Designing a nanobody against a Chitinophaga sorting-domain protein

The target is a T9SS type A sorting domain-containing protein from Chitinophaga, and the sequence here may be just one domain of it.

Target sequence: MNFQIQGNNEKGYELIVYNFLGKKMDHLKNLNSKNELILDNYYPGIYIFQLRDKVTGGLIESGKFNVVK

The binder is a nanobody with the starting sequence: QVKLEESGGGLVQAGGSLRLSCAASGSTVSFLTIGWFRQAPGKEREFVADIEWGDGDTYYADSVKGRFTIYRDNYKNTVYLQMNSLKPEDTAVYYCNAYNILTLQYYWGQGTQVTVSS

Modelled complex:
């Protein structure tokens, strides 16, 4: 199963994905206007993402998504 | 309920150092990150640094990289910000914050003043 993360002006952003226990699952350091996150190795469950500004380090957006199988 | 208590602020000359502490009390199992923001008068609050609770990875704003170090006490729910080579531009109220993984919300301390004189 694939997950797409839409990025606009995102050359200065990075994405970090965590499982529900706070363990880092993925870290996408170079984002473009169109991005994909491959979820094939994820166990079913709730995951959290954070979109961060690389320059300021600030949190731009966060959210949850569910992996189902 | 999580409570965040900052300490270690004060007045220091340019080029000097301070160490801020943030003691977290209450349930911390839901933290994703704990760290620091700062706000100077008339400016928006800006990110300084944080540390991932699980993995211990650290993140810094470019303006403080190489001068500030965030680290965690292995025996306490306490995070430290070592601030070296301080500049007048670092003058601000420094707020401890924690990001809760369950609520997806920041929780904030009351802030501690850091003043750097030339």

The site on the target spans strand residues, including I16, Y18, I48, R52 and K64, and the loop stretches F20 to K24 and K54 to L59. Numbering runs sequentially along each chain, without an antibody scheme. All structures and binding effects here are computed, not measured. Each trial makes substitutions in the binder and is compared with the best design so far.

Problem 1. Is the Y59→S variant worth synthesizing for tighter binding?

Solution. No, it is predicted to bind worse. In CDR2, Y59 lies against target I16 and hydrogen-bonds to target K24. Serine is probably too short for either role, and the variant has no reliable placement. The starting design stays.

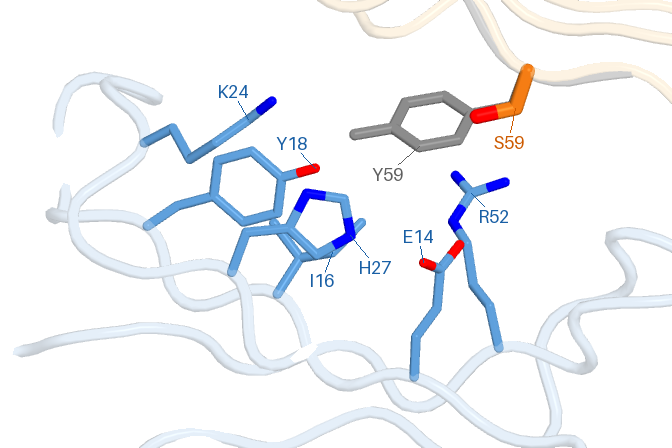
Y59→S, overlaid on the earlier pose near target I16, Y18 and K24, with the old side chain gray, the new one orange and target residues blue. These views use one predicted model apiece and draw its polar contacts as dashes; some don't hold up in repeat predictions, and the text doesn't count them.

Problem 2. I need a binder at least as good as the best design so far. Does E52→G clear that bar?

Solution. No, the prediction falls short. E52, in CDR2, rests against target Y18, hydrogen-bonds to it and forms a salt bridge with target K24. Glycine has no side chain to do this, which may be why its pose is uncertain.

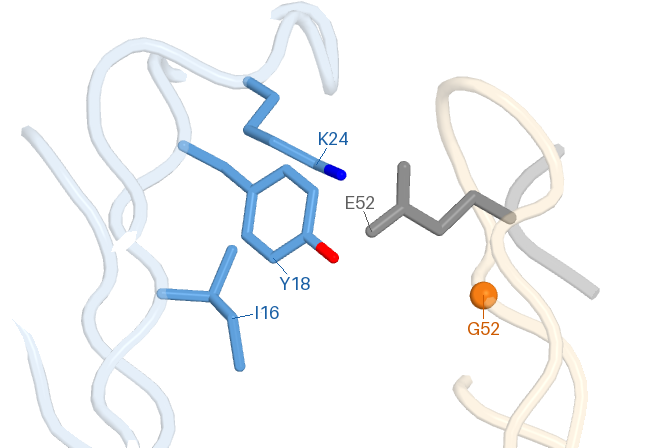
E52→G beside target I16, Y18 and K24.

Problem 3. With L32→M and L104→Y, does the binder hold the target any differently?

Solution. Yes, its modelled hold weakens. L32 in CDR1 nestles against target Y18, G22 and Q50, and L104 in CDR3 against target I48, G63 and K64. Longer methionine or bulkier tyrosine may fit poorly, but the pose is unresolved and neither can be singled out.

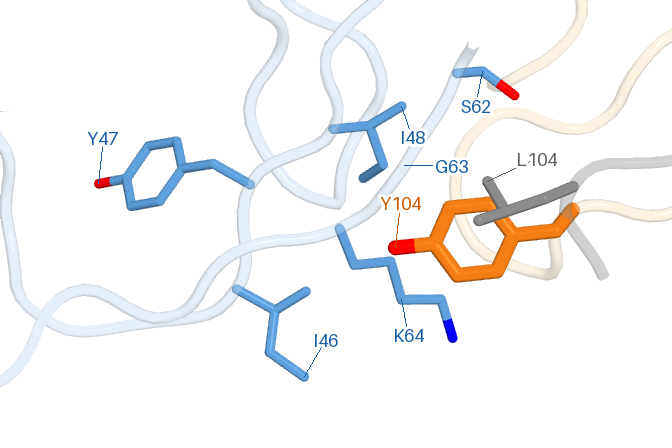
L104→Y, overlaid on the earlier pose near target I48, G63 and K64.

Problem 4. What happens to binding with E52→Q and Y59→V?

Solution. It is expected to go down. Glutamine lacks the charge for the salt bridge to target K24, and valine cannot replace tyrosine's hydrogen bond to that same lysine. Either loss could explain why no dependable pose emerges.

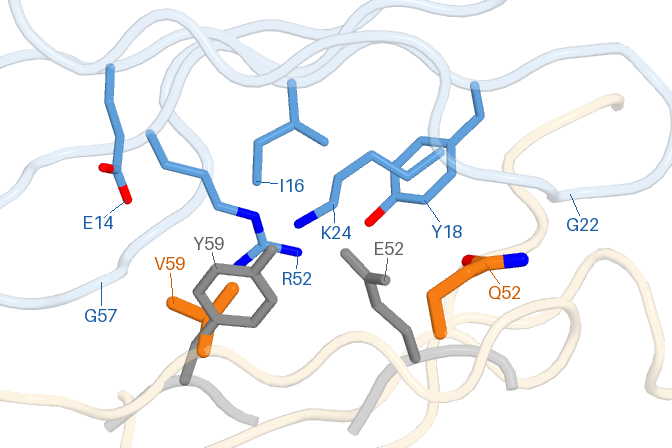
E52→Q and Y59→V near target I16, Y18 and K24.

Problem 5. For tighter binding, is it worth making D50→W with D57→S?

Solution. No, the pair is predicted to bind worse. These CDR2 aspartates form salt bridges, D50 with target R52 and D57 with target K24. Both charges disappear and tryptophan adds bulk, any of which might leave the binder without a clear position.

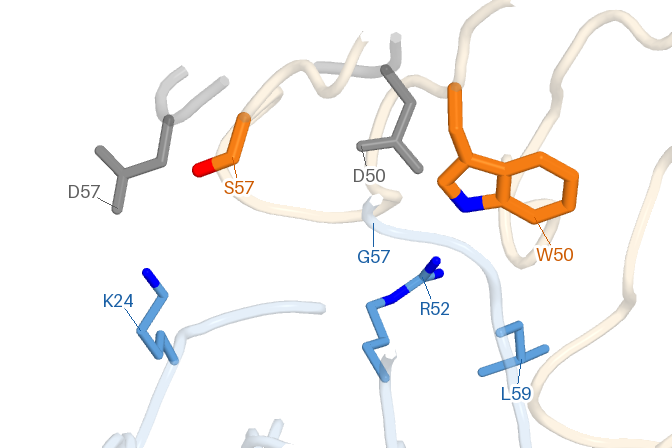
D50→W and D57→S near target K24 and R52.

Problem 6. Does D50→Y with I101→H at least match the best design so far?

Solution. No, its computed binding falls short. Tyrosine gives up the charge pairing with target R52, while histidine puts a polar ring where CDR3's I101 meets hydrophobic target F20 and I48. The pose is uncertain, and either substitution could be responsible.

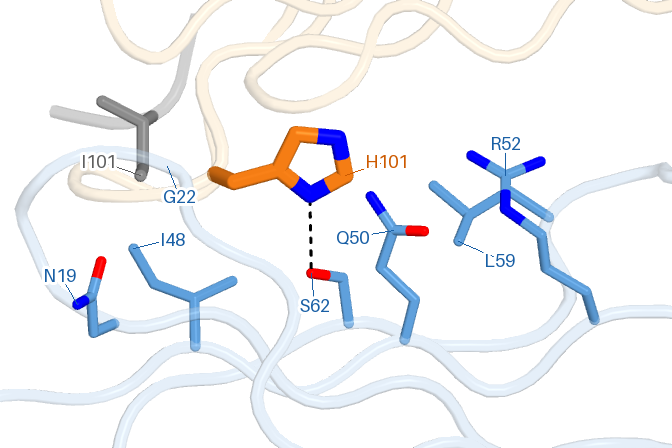
I101→H near target I48, Q50 and R52.

Problem 7. Does T33→S change the binder's hold on the target?

Solution. Yes, it is predicted to hold on better. T33, in CDR1, only grazes target R52, and serine, a methyl group smaller, makes no lasting contact with the target. The contacts do not explain the gain. S33 is carried forward.

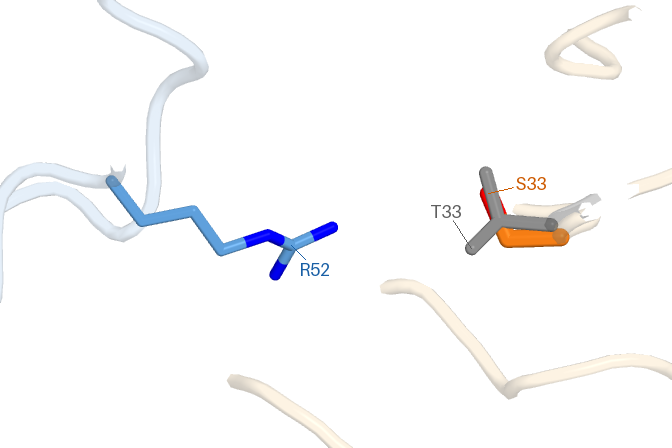
T33→S beside target R52.

Problem 8. What happens to binding with Y106→K?

Solution. It is predicted to drop. The ring of Y106, in CDR3, leans on target L59. A flexible, charged lysine is probably a poorer partner for leucine, and the variant cannot be placed reliably.

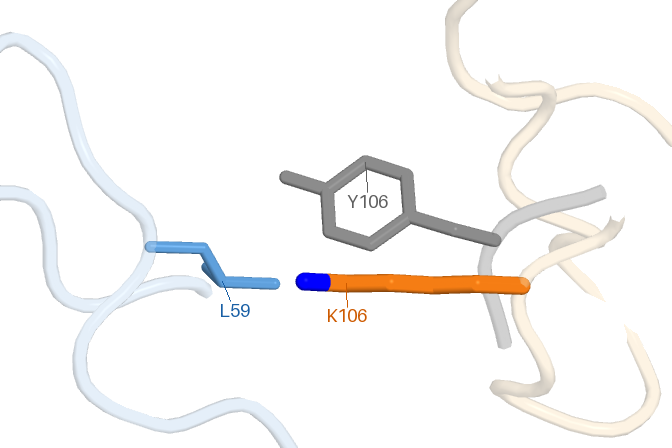
Y106→K beside target L59.

Problem 9. Is Y59→N worth synthesizing for a tighter binder?

Solution. No, it is predicted to bind far worse. Y59 now lies against target R52 as well as I16, and still hydrogen-bonds to target K24. Asparagine leaves the pose undefined. Like serine it can hydrogen-bond, so tyrosine's reach and broad ring seem to matter.

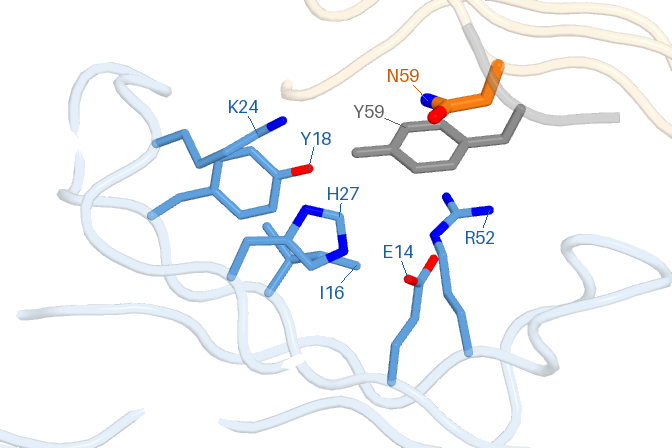
Y59→N near target I16, K24 and R52.

Problem 10. Does Y99→F with L102→V clear the bar set by the best design so far?

Solution. Yes, and the prediction surpasses it. In CDR3, F99 keeps tyrosine's contact with target L59 but loses its hydrogen bond to target S62. V102 keeps leucine's hydrogen bond to target K64, which uses the backbone and so needs no particular side chain. No new contact accounts for the gain, and neither substitution can take the credit alone. Both are carried forward.

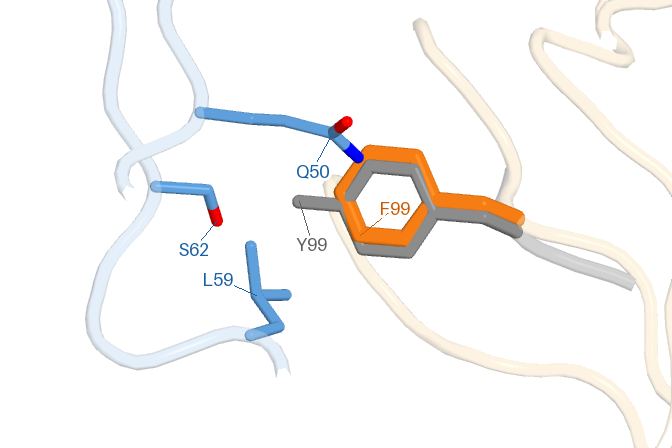
Y99→F near target Q50, L59 and S62.

Problem 11. If we swap in F31→N and D57→E, does the hold change?

Solution. Yes, it is expected to weaken greatly, and the pose becomes uncertain. F31, in CDR1, has no persistent target contact, though it might support its own loop. Glutamate keeps the charge D57 offers target K24, but its extra carbon could misplace that charge. The effects cannot be separated.

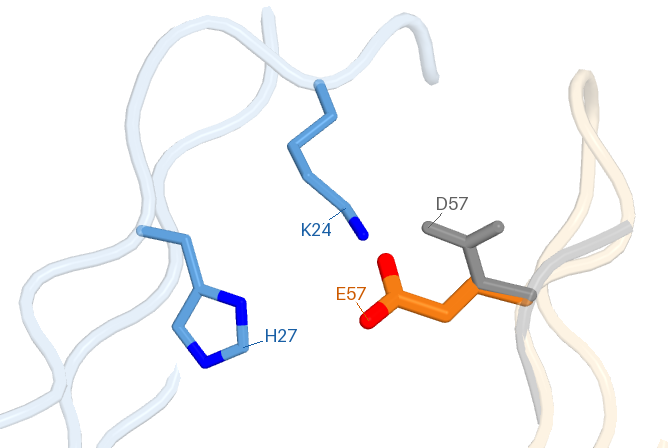
D57→E, overlaid on the earlier pose near target K24 and H27.

Problem 12. What happens to binding with G54→R?

Solution. It is predicted to go up. G54, in CDR2, makes no regular contact with the target, whereas arginine hydrogen-bonds to the backbone of target L21 and lies along target G22. Elsewhere, binder D55 settles against target K23, binder Y59 reaches target H27, and framework F47 trades target G58 for R52. The long side chain plausibly helps by engaging more of the target loop. R54 is carried forward.

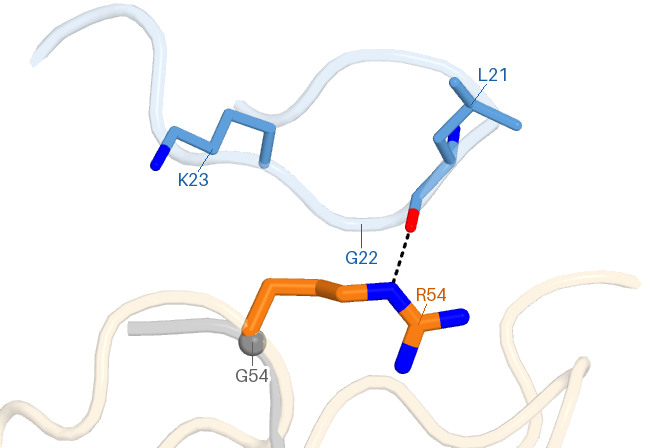
G54→R beside target L21, G22 and K23.

Problem 13. Is D57→Y worth making if I want tighter binding?

Solution. No, its modelled binding is far worse. A large neutral ring replaces the aspartate paired with target K24, and no trustworthy pose results. Lost charge, added bulk or both could be the cause.

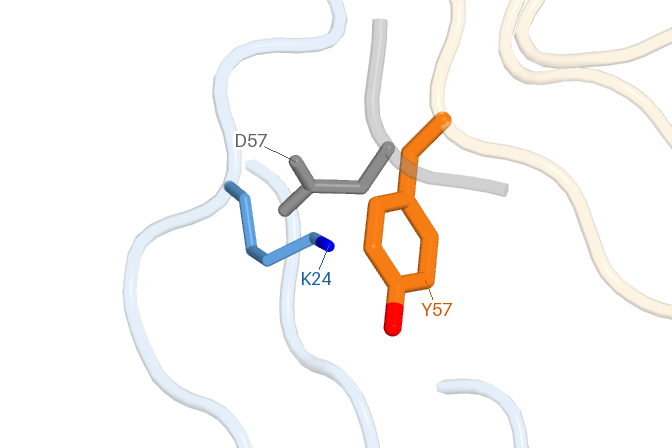
D57→Y beside target K24.

Problem 14. Is D57→Q at least as good as the best design so far?

Solution. No, it is predicted to fall far short. Glutamine merely brushes target K24, where aspartate forms a salt bridge. Binder D55 also loses its contact and salt bridge with target K23, and binder F47 shifts from target R52 back to G58. This suggests that the short acid at 57 helps seat its neighbors too.

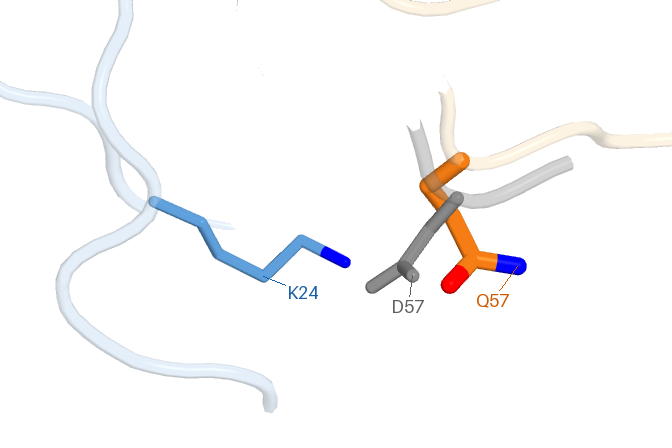
D57→Q beside target K24.

Problem 15. Does L32→T alter how well the binder holds on?

Solution. Yes, its computed hold is much weaker. Threonine is shorter and more polar than leucine, so it probably cannot fill the space against target Y18, G22 and Q50. The variant's placement is unclear.

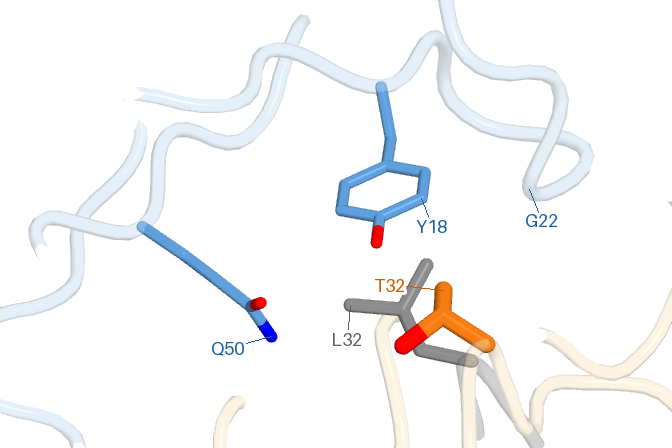
L32→T near target Y18, G22 and Q50.

Problem 16. What happens to binding with L104→Q?

Solution. It is expected to fall sharply. Glutamine is close to leucine in size but brings a polar amide to the surface formed by target I48, G63 and K64. The pose is unresolved, and the likeliest reading is that this spot prefers a compact hydrophobic group.

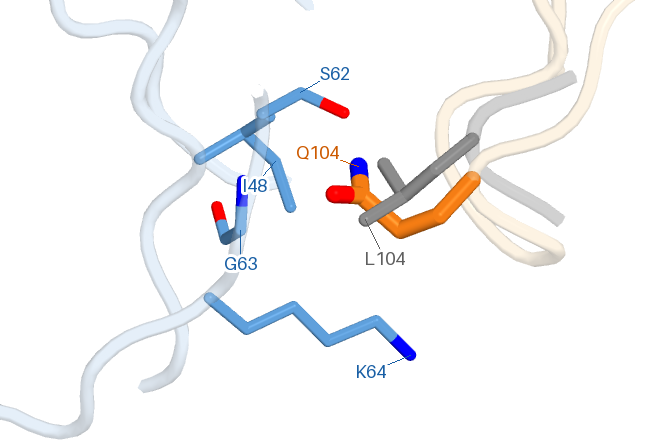
L104→Q near target I48, G63 and K64.

Problem 17. Is E52→Q with D55→Q worth synthesizing for tighter binding?

Solution. No, it is predicted to bind far worse. Q52 keeps its contact and hydrogen bond with target Y18 but loses the salt bridge to target K24. Also in CDR2, Q55 only rests against K24, giving up aspartate's contact and salt bridge with target K23 and its hydrogen bond to the K24 backbone. Binder Y59 loses its hydrogen bond to K24 as well, while binder L32 and F47 part from target Q50 and R52, respectively. Removing negative charge beside the lysines probably explains the loss, though each substitution's share is unknown.

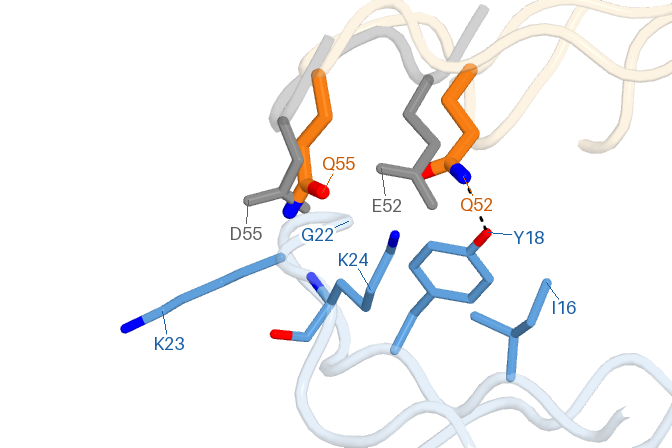
E52→Q and D55→Q near target Y18, K23 and K24.

The best design overall comes from trial 12 and carries T33→S, G54→R, Y99→F and L102→V. It is predicted to bind far better than the starting design, with moderate confidence in the modelled interface.

Final sequence: QVKLEESGGGLVQAGGSLRLSCAASGSTVSFLSIGWFRQAPGKEREFVADIEWRDGDTYYADSVKGRFTIYRDNYKNTVYLQMNSLKPEDTAVYYCNAFNIVTLQYYWGQGTQVTVSS

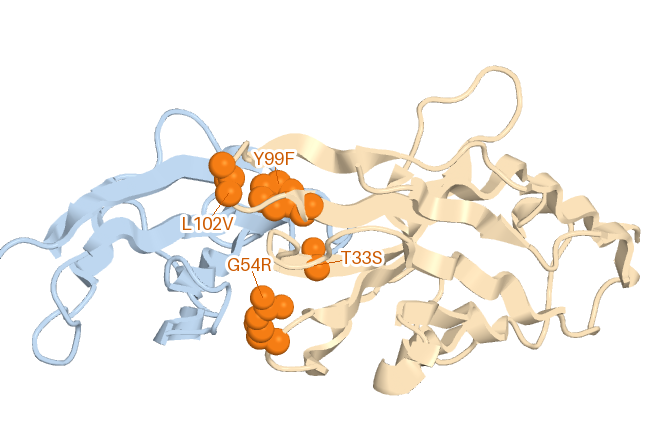
The final complex, with the target pale blue, the binder pale orange and side chains that differ from the start as orange spheres.

Against this target, the predictions favor an acidic CDR2 facing the basic residues: binder D50 with target R52, E52 and D57 with target K24, and D55 with target K23. The evidence is most direct at 52 and 57, since 50 and 55 change only in pairs. They also favor tyrosine at 59, for its ring and hydrogen bond, and arginine at 54, which reaches the target backbone at L21.

Around that charged core, the predictions favor hydrophobic side chains that fit: binder L32 against target Y18, I101 and L104 against target I48, and aromatic rings at 99 and 106 against target L59. Serine is preferred to threonine at 33 for unclear reasons, and F99 and V102 are supported only as a pair. The changes to avoid, by these predictions, are neutralizing the CDR2 acids, shrinking Y59, and putting polar or charged side chains in place of L32, L104 or Y106.